User: The target is a YbeY-like endoribonuclease from Euthyneura: MSVVIRNLQRTVTLNIKQLYQNTLLLKKLCGYEEFELGVILVRNNSIRKLNKIYRECDEVTDVLAFPYHEIKPNEHISYLHLKDEERMLGDIVLALPYIKAESQKHKEDLDSVLLTMIAHGLCHLIGFDHETKEQWEEMYKKELDILNKFNNTAGYKCSPLLSVGH
The starting design is a 72-residue minibinder: MDAVFDRLAQIIQQFQQRVQHARSVYALEAAAAGSSPSARERNRREFREAMREIQRQYRRALRQLAEDYERQ

Modelled complex:
């Protein structure tokens, strides 16, 4: 029932308390309120190294997700038979300087972009992907559903990451 | 040069490798157990225990990294 934010960068200043509360709401809207979620805020070089190791791509990216469970799309795993250590979705890694630069380039609010990327990462943690057109469409629908509910509750105007050609 | 991103990458890579290994062991032992209910239950228990230990050590490593970073 928690979010753990680990801030491993000092380049971008954020309201961490606000990010924590908004991320809790996003996790609840995914149907996983009883699971822990990790969010790791890093610099570009850190995520570039992870992207090289995990996806064999030696490039900076905005977000990576590292799931703890093998969940299928639209499957839901129950927490009722899990020990505390097993009630973990995984970690979402975010490159704050890269995301800030991209948000400025596209004249978008940094907080909204971050929350969009967290929703995208949550979809990966719960089993969605976008390697095929069919996967893309399924994940887009999930991202849109989560973000529409989030926007209505929290007063943001976040758009699905996949809607911008990601 | 940047010790933080080297440590984070090592922690995540080791975690992923240990999870993959535990899943591989579980799959092999599940195939060997066939239809035996007691063997399948033991395999599930052992797999979950391995995963809990992997998770515990992973979270400890991340916590230590974050604490060390705060002291810089």
């Amino acid at each position: 029932m928690s979010v753990v934010i680990r801030n491993l960068q000092r380049t971008v200043t954020l309201n961490i308390k606000q990010l924590y509360q908004n991320t809790l709401l996003l996790k609840k809207l995914c149907g996983y309120e009883e699971f822990e979620l990790g969010v790791i805020l890093v610099r570009n070089n850190s995520i570039r190294k992870l992207n090289k190791i995990y996806r064999e791509c030696d490039e900076v990216t905005d977000v990576l997700a590292f799931p703890y469970h093998e969940i299928k799309p639209n499957e839901h795993i129950s927490y009722l038979h899990l020990k505390d250590e097993e009630r973990m979705l995984g970690d979402i890694v975010l490159a704050l300087p890269y995301i800030k630069a991209e948000s400025q380039k596209h004249k978008e609010d940094l907080d909204s972009v971050l929350l969009t990327m967290i929703a995208h990462g949550l979809c990966h943690l719960i089993g969605f992907d976008h390697e095929t057109k069919e996967q893309w469409e399924e994940m887009y629908k999930k991202e849109l559903d989560i973000l529409n509910k989030f926007n209505n509750t929290a007063g943001y105007k976040c758009s699905p990451l996949l809607s911008v050609g990601h | 040069m940047d010790a933080v991103f080297d440590r984070l990458a090592q922690i995540i890579q080791q975690f992923q490798q240990r999870v993959q290994h535990a899943r591989s062991v579980y799959a092999l032992e599940a195939a060997a157990a066939g239809s035996s209910p007691s063997a399948r239950e033991r395999n599930r228990r052992e797999f979950r225990e391995a995963m809990r230990e992997i998770q515990r050590q992973y979270r400890r490593a991340l916590r230590q990294l974050a604490e060390d970073y705060e002291r810089q």
Where does it sit?

Model: The binder's first helix runs over target Leu8, Ile40, Lys49, Leu50, Ile53 and Phe66. Its second reaches from the target's acidic Glu85 and Glu86, past Tyr68 and Asp91, to Arg6 through Arg10. All structures and binding outcomes here are computed, not measured.

User: How does the binder swap Tyr26Arg/Met51Lys/Tyr69Phe change affinity?

Model: It probably raises it. Arg26 forms a salt bridge with target Glu70, where tyrosine had no steady partner. Lys51 still lies against target Tyr68 and hydrogen-bonds to its backbone, while Phe69 keeps its hold on target Leu8 through Arg10 and adds Asn7. No swap can be credited alone, and all three carry forward into the best design so far.

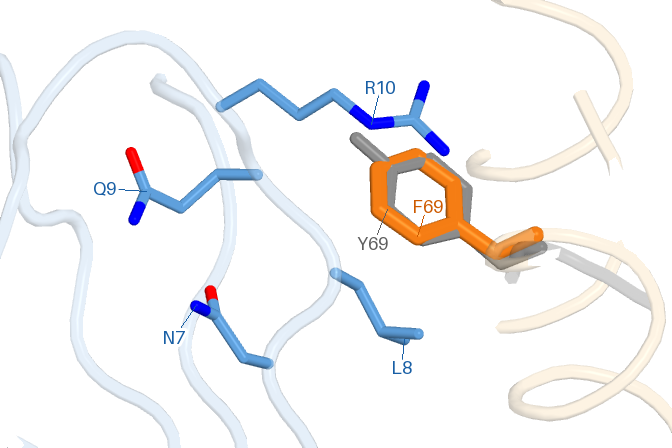
Tyr69Phe beside target Asn7 through Arg10, with the old side chain gray, the new one orange and target residues blue. These views use one predicted model apiece and draw its polar contacts as dashes; the text goes by what most predictions agree on, which may be fewer bonds.

User: If Asp6Ser/Arg23Tyr/Arg52Lys/Arg63Lys were the only difference from the best design so far, would binding stay the same?

Model: No, it is predicted to decrease. Ser6 and Tyr23 give up salt bridges to target Lys49 and Glu70, and Lys52 pairs with target Glu85 instead of Glu86. Position 63 hardly participates. The lost charge pairs are the likely cost.

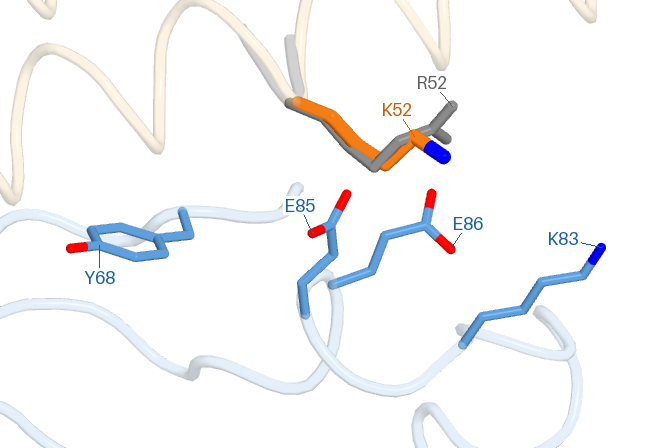
Arg52Lys with target Tyr68, Lys83, Glu85 and Glu86.

User: Does Ile12Val/Lys51Glu/Leu62Trp/Gln72Arg strengthen binding?

Model: No, modelled binding gets much weaker. Glu51 all but leaves target Tyr68, and Arg72 loses a backbone hydrogen bond to target Arg10. Val12 and Trp62 keep their partners, but binder Leu8 shifts from target Leu8 and Ile40 to Leu50, suggesting disturbed packing.

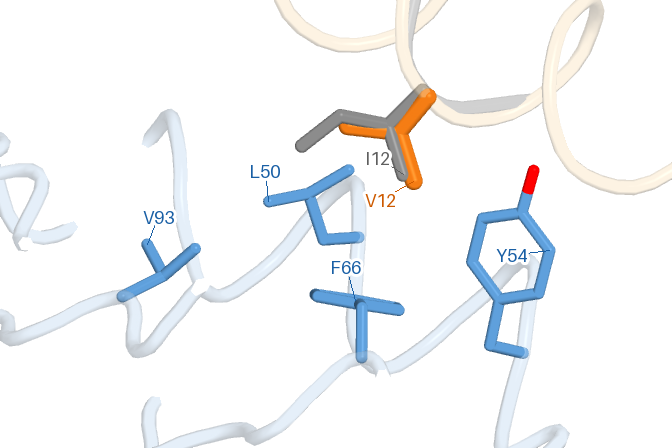
Ile12Val with target Leu50, Tyr54, Phe66 and Val93.

User: Is Met1Phe/Asp2Glu/Leu62Ser/Phe69Tyr likely to hurt the interaction?

Model: Yes, probably badly, and no reliable pose emerges. Positions 1 and 2 only graze the target, and the starting design accommodates Tyr69. That casts suspicion on Ser62, small and polar where leucine rests against target Arg6 and Ile40.

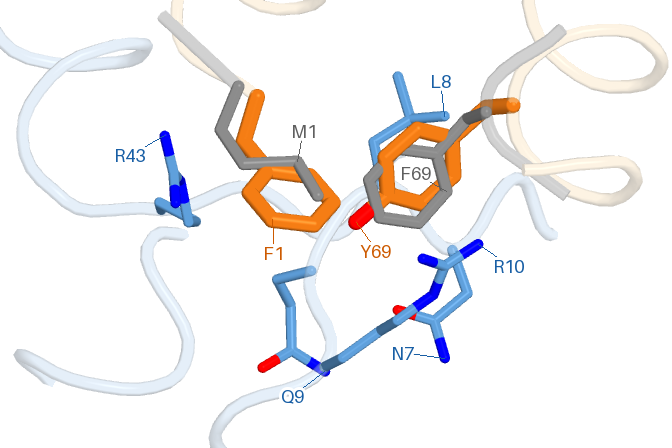
Phe69Tyr and Met1Phe with target Asn7 through Arg10 and Arg43.

User: Identify the impact of Gln13Thr/Arg23Asn/Arg48Val.

Model: Predicted binding strength decreases. Shorter, uncharged Asn23 and Val48 forfeit salt bridges to target Glu70 and Glu86, along with a hydrogen bond to the target's His81 backbone. Thr13 scarcely reaches target Ile53, which glutamine leans on.

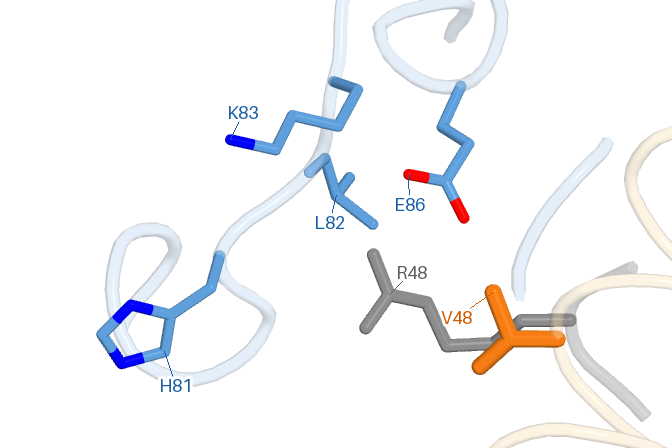
Arg48Val with target His81, Leu82, Lys83 and Glu86.

User: Does Ala9Gln/Arg26Gln/Lys51Arg/Arg52Glu improve affinity?

Model: No, computed affinity drops sharply. Glu52 replaces a salt bridge with a negative charge beside target Glu85 and Glu86, and repulsion there seems likely. Gln26 lets go of target Glu70, and Arg51 loses the bond to the target's Tyr68 backbone. Gln9 meets target Leu50 and Ile53 instead of Lys49.

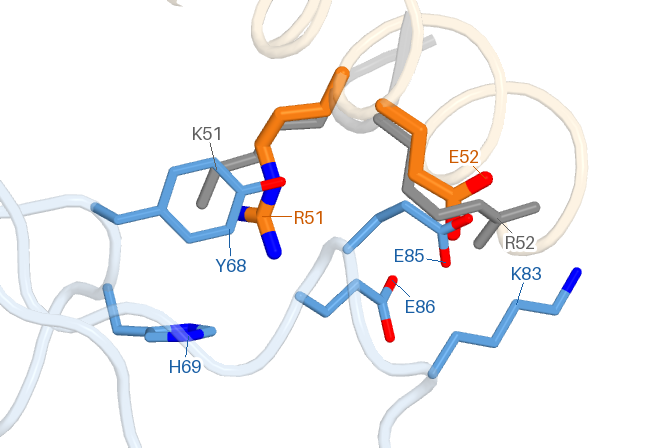
Arg52Glu and Lys51Arg with target Tyr68, His69, Lys83, Glu85 and Glu86.

User: How does Asp2Tyr/Gln13Tyr/Leu62Gln/Ala66Tyr change affinity?

Model: It probably lowers it greatly. Gln62 trades packing against target Arg6 and Ile40 for a hydrogen bond to Asp91, and binder Leu65 loses target Leu8. Tyr2 finds no partner, Tyr13 stays on target Ile53, and Tyr66 gains target Arg6 and Leu8, apparently without making up the loss.

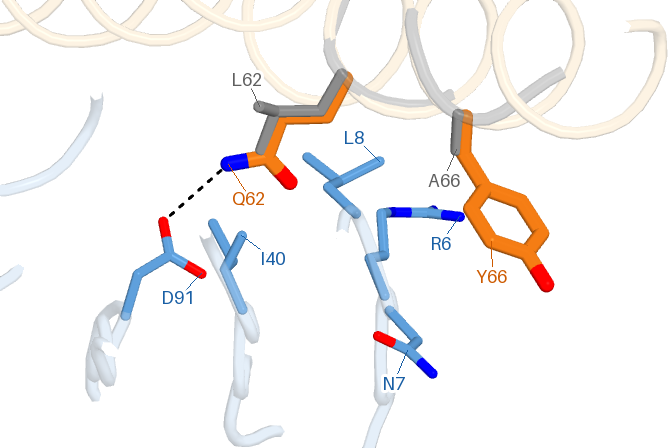
Leu62Gln and Ala66Tyr with target Arg6, Asn7, Leu8, Ile40 and Asp91.

User: With Phe5Tyr/Ala9Leu/Arg48Gln/Leu62Tyr, would binding remain the same?

Model: No, it is expected to fall steeply, with no dependable pose. Gln48 lacks the charge that pairs with target Glu86. The other swaps add bulk where the binder meets target Ser46, Lys49 and Ile40, so crowding is possible.

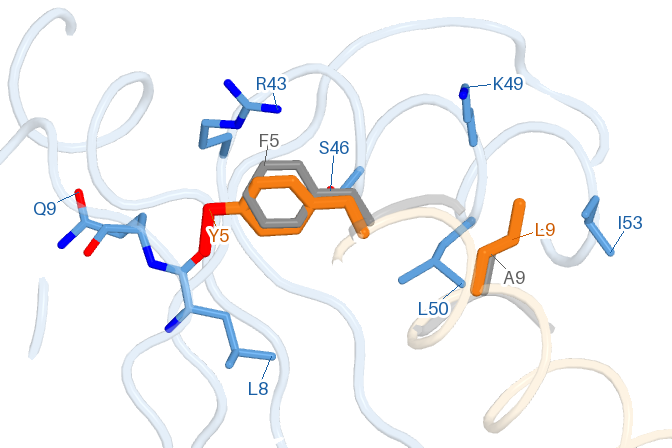
Phe5Tyr and Ala9Leu with target Arg43, Ser46, Lys49 and Leu50.

User: Does Arg26Lys/Lys51Glu/Tyr58Arg/Leu65Phe strengthen binding?

Model: No, predicted binding is far weaker, and the binder's placement becomes uncertain. The swaps remove the tyrosine bonded to target Asp91, reverse the charge beside target Tyr68, and alter residues facing target Glu70 and Leu8. Their separate effects can't be untangled.

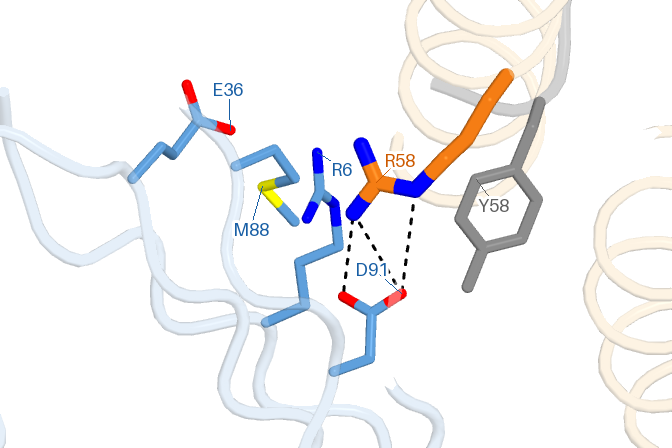
Tyr58Arg with target Arg6, Glu36, Met88 and Asp91.

User: Is Arg52Glu/Leu62Asp/Ala66Leu likely to hurt the interaction?

Model: Yes, severely, by a prediction that settles on no pose. Leu66 replaces an alanine with little contact, but Glu52 brings an acid toward target Glu85 and Glu86, and Asp62 puts another where leucine meets nonpolar target Ile40. Both look chemically mismatched.

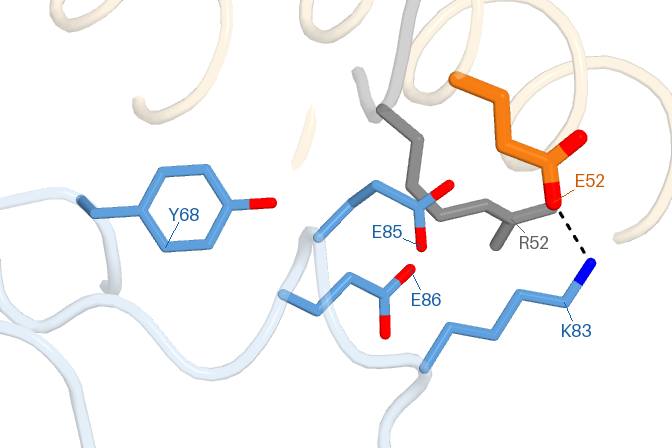
Arg52Glu with target Tyr68, Lys83, Glu85 and Glu86.

User: What is the impact of Asp6Asn/Ile12Ala/Lys51Arg/Tyr58Met?

Model: Modelled binding strength decreases greatly, leaving no trustworthy pose. Ala12 presumably leaves a gap over target Leu50 and Phe66. Asn6 lacks the charge for target Lys49, and Met58 the hydroxyl for target Asp91, while Arg51 at least stays positive.

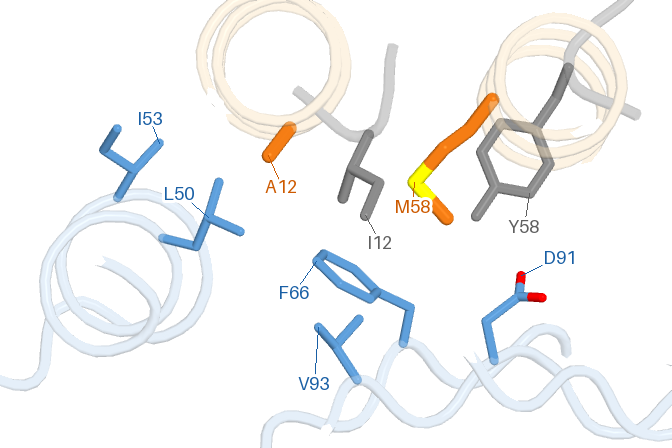
Ile12Ala and Tyr58Met with target Leu50, Phe66 and Asp91.

User: Could you tell me whether Tyr58Phe/Arg59Tyr/Glu70Asp improves affinity?

Model: No, predicted affinity drops steeply. Without its hydroxyl, Phe58 hardly meets target Asp91. Tyr59 takes over that hydrogen bond and touches target Met88, but gives up the salt bridge to target Glu36, so bonding to Asp91 seems insufficient by itself. Binder position 70 stays peripheral.

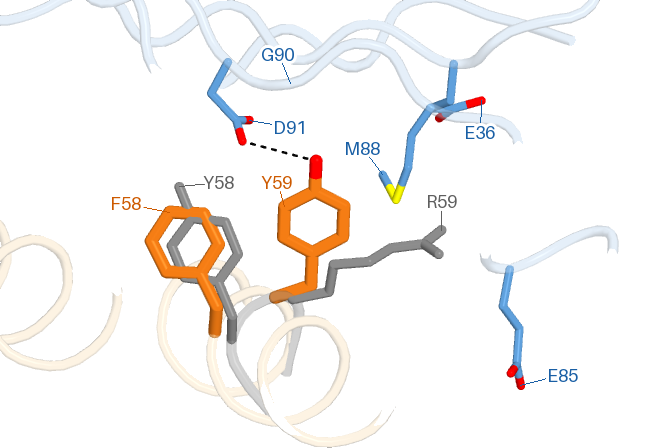
Arg59Tyr and Tyr58Phe with target Glu36, Met88 and Asp91.

User: How does Leu8Glu/Arg48His/Phe69Leu change affinity?

Model: It probably lowers it a great deal, and no convincing pose remains. Binder Glu8 puts a charge where leucine nestles against target Leu8 and Ile40, a likely penalty. The arginine paired with target Glu86 and the ring covering target Asn7 through Arg10 also disappear.

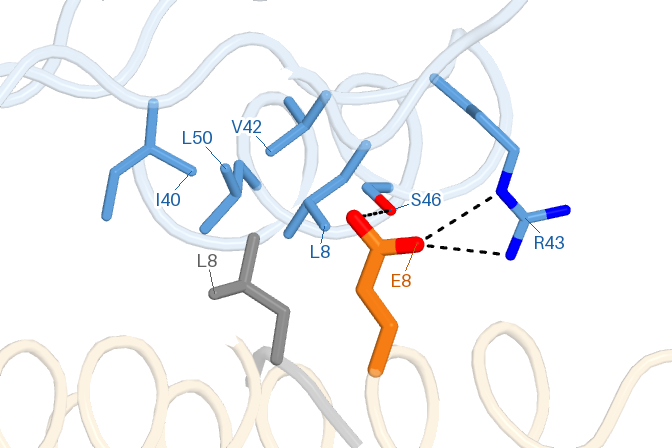
Leu8Glu with target Leu8, Ile40, Val42 and Leu50.

User: If Met1Leu/Phe5Glu/Ala9Ile/Ala66Met were the only difference, would binding stay the same?

Model: No, it is predicted to increase. Where phenylalanine simply rests on target Arg43 and Ser46, Glu5 forms a salt bridge and a hydrogen bond, suiting that polar spot. Ile9 extends alanine's contact with target Lys49 to Ser46 and Leu50. Leu1 settles against target Arg43 and Met66 against target Arg6 and Leu8, all only grazed before, though Leu62 loses target Ile40. The gain belongs to the set, and all four carry forward into the best design so far.

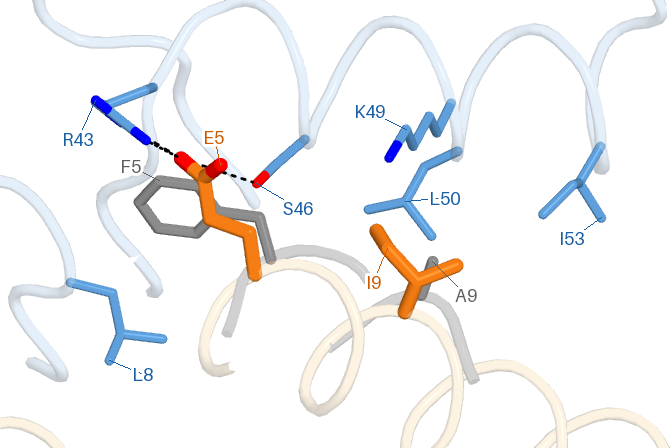
Ala9Ile and Phe5Glu with target Arg43, Ser46, Lys49 and Leu50.

User: Does Gln13Glu/Gln55Arg/Glu67Val strengthen binding?

Model: No, computed binding gets weaker. Arg55 leaves target Tyr68 for a salt bridge with Glu36 and bonds to the Asp84 and Glu85 backbone. Glu13 adds target Tyr54, and position 67 stays free. However, binder Arg26, Arg48 and Lys51 each lose a polar link, which may outweigh the gains.

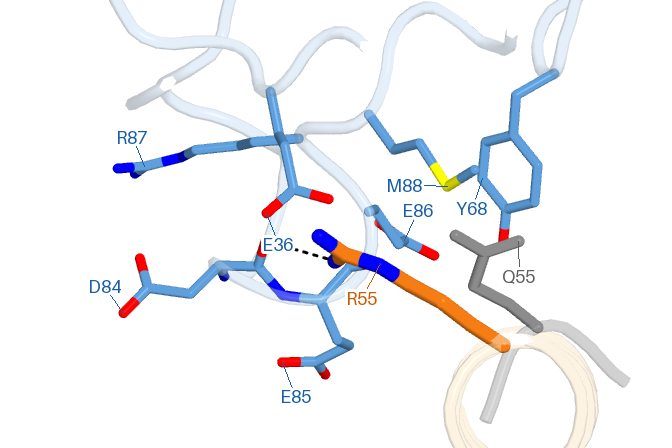
Gln55Arg with target Glu36, Tyr68, Asp84 and Glu85.

User: Is Glu5Arg/Ile9Leu/Arg48Glu/Arg56His likely to hurt the interaction?

Model: Yes, probably heavily, with no credible pose. Two salt bridges would become like-charge pairings, Arg5 with target Arg43 and Glu48 with target Glu86. His56 replaces the arginine paired with target Glu85, and Leu9 reshapes the contact with target Leu50.

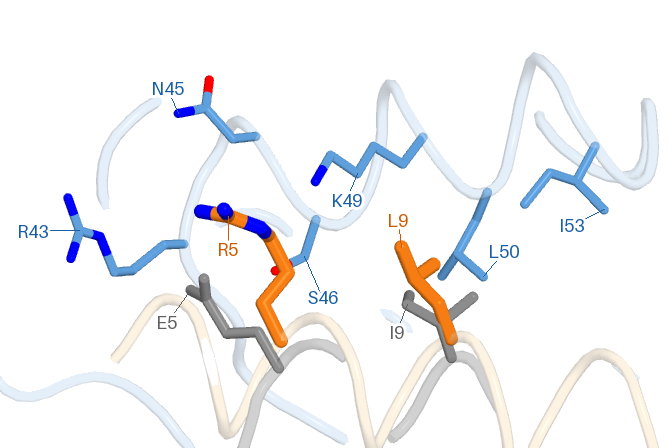
Ile9Leu and Glu5Arg with target Arg43, Ser46, Lys49 and Leu50.

User: Identify the impact of Gln13Glu/Lys51Leu/Arg59Glu.

Model: Expected binding strength decreases. Leu51 still touches target Tyr68 but cannot donate lysine's hydrogen bond, and Glu59 faces target Glu36 with the same charge instead of the opposite one. Glu13 again adds target Tyr54, while both salt bridges to target Glu70 vanish.

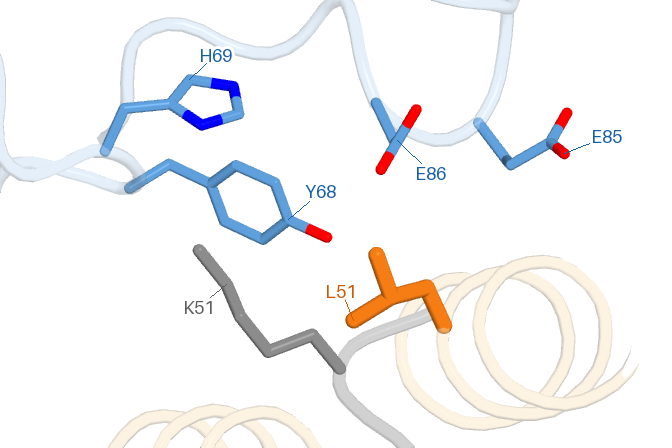
Lys51Leu with target Tyr68, His69, Glu85 and Glu86.

User: Does Arg23Lys/Phe47Leu/Arg52Lys/Glu70Asp improve affinity?

Model: No, modelled affinity drops. Lys23 preserves the salt bridge to target Glu70, and binder positions 47 and 70 are marginal. Lys52 keeps only target Glu85, losing Lys83 and Glu86, which suggests arginine's broader tip fits better. Binder Arg26, Arg48 and Lys51 also shed polar links.

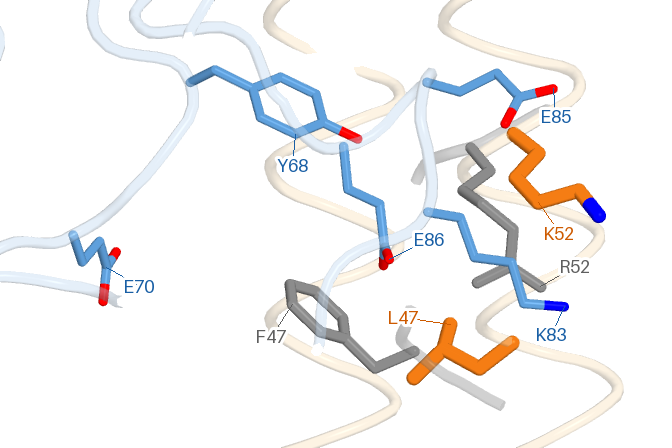
Arg52Lys and Phe47Leu with target Glu70, Lys83, Glu85 and Glu86.

User: How does Gln13Arg/Arg56Glu/Phe69Thr change affinity?

Model: It probably lowers it sharply. Thr69 loses the ring's hold on target Leu8 through Arg10, and binder Leu65 and Gln72 detach too. Glu56 turns a salt bridge with target Glu85 into a like-charge encounter, and Arg13 leaves target Ile53.

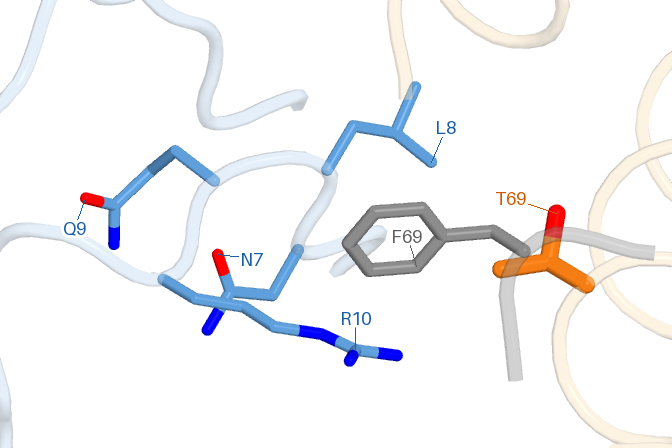
Phe69Thr with target Asn7, Leu8, Gln9 and Arg10.

User: Which candidate is best overall?

Model: The one combining Tyr26Arg/Met51Lys/Tyr69Phe with Met1Leu/Phe5Glu/Ala9Ile/Ala66Met. It has a confidently modelled interface and is predicted to bind better than the starting design: LDAVEDRLIQIIQQFQQRVQHARSVRALEAAAAGSSPSARERNRREFREAKREIQRQYRRALRQLMEDFERQ

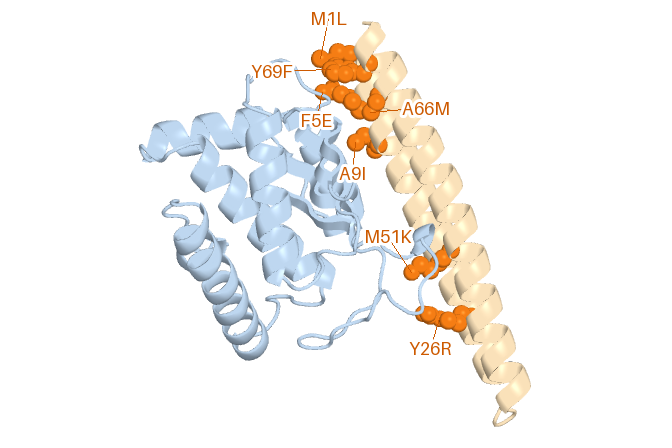
The whole final complex, with the target pale blue, the binder pale orange and side chains that differ from the start as orange spheres.

User: What does this target want from a binder?

Model: The predictions favor nonpolar packing flanked by matched charges, though swaps come in groups, so each preference is an inference. For packing, they favor binder Leu8 on target Leu8 and Ile40, Ile9 and Ile12 around target Leu50, and Leu62, Leu65, Met66 and an aromatic ring at 69 along target Arg6 through Arg10.

Facing the target's acids, they favor arginines at binder 23 and 26 for Glu70, at 48, 52 and 56 for Glu85 and Glu86, and at 59 for Glu36. Binder Lys51 suits the target's Tyr68 backbone, and Tyr58 suits target Asp91. The first helix begins with the opposite need: acids at 2, 5 and 6 for target Arg43 and Lys49.

They disfavor reversing those charges, shrinking Ile12, putting a charge at 8, or removing the ring at 69. Every candidate that replaces Leu62 or Tyr58 is predicted to bind far more weakly, and new contacts seem to offer little when they displace established ones.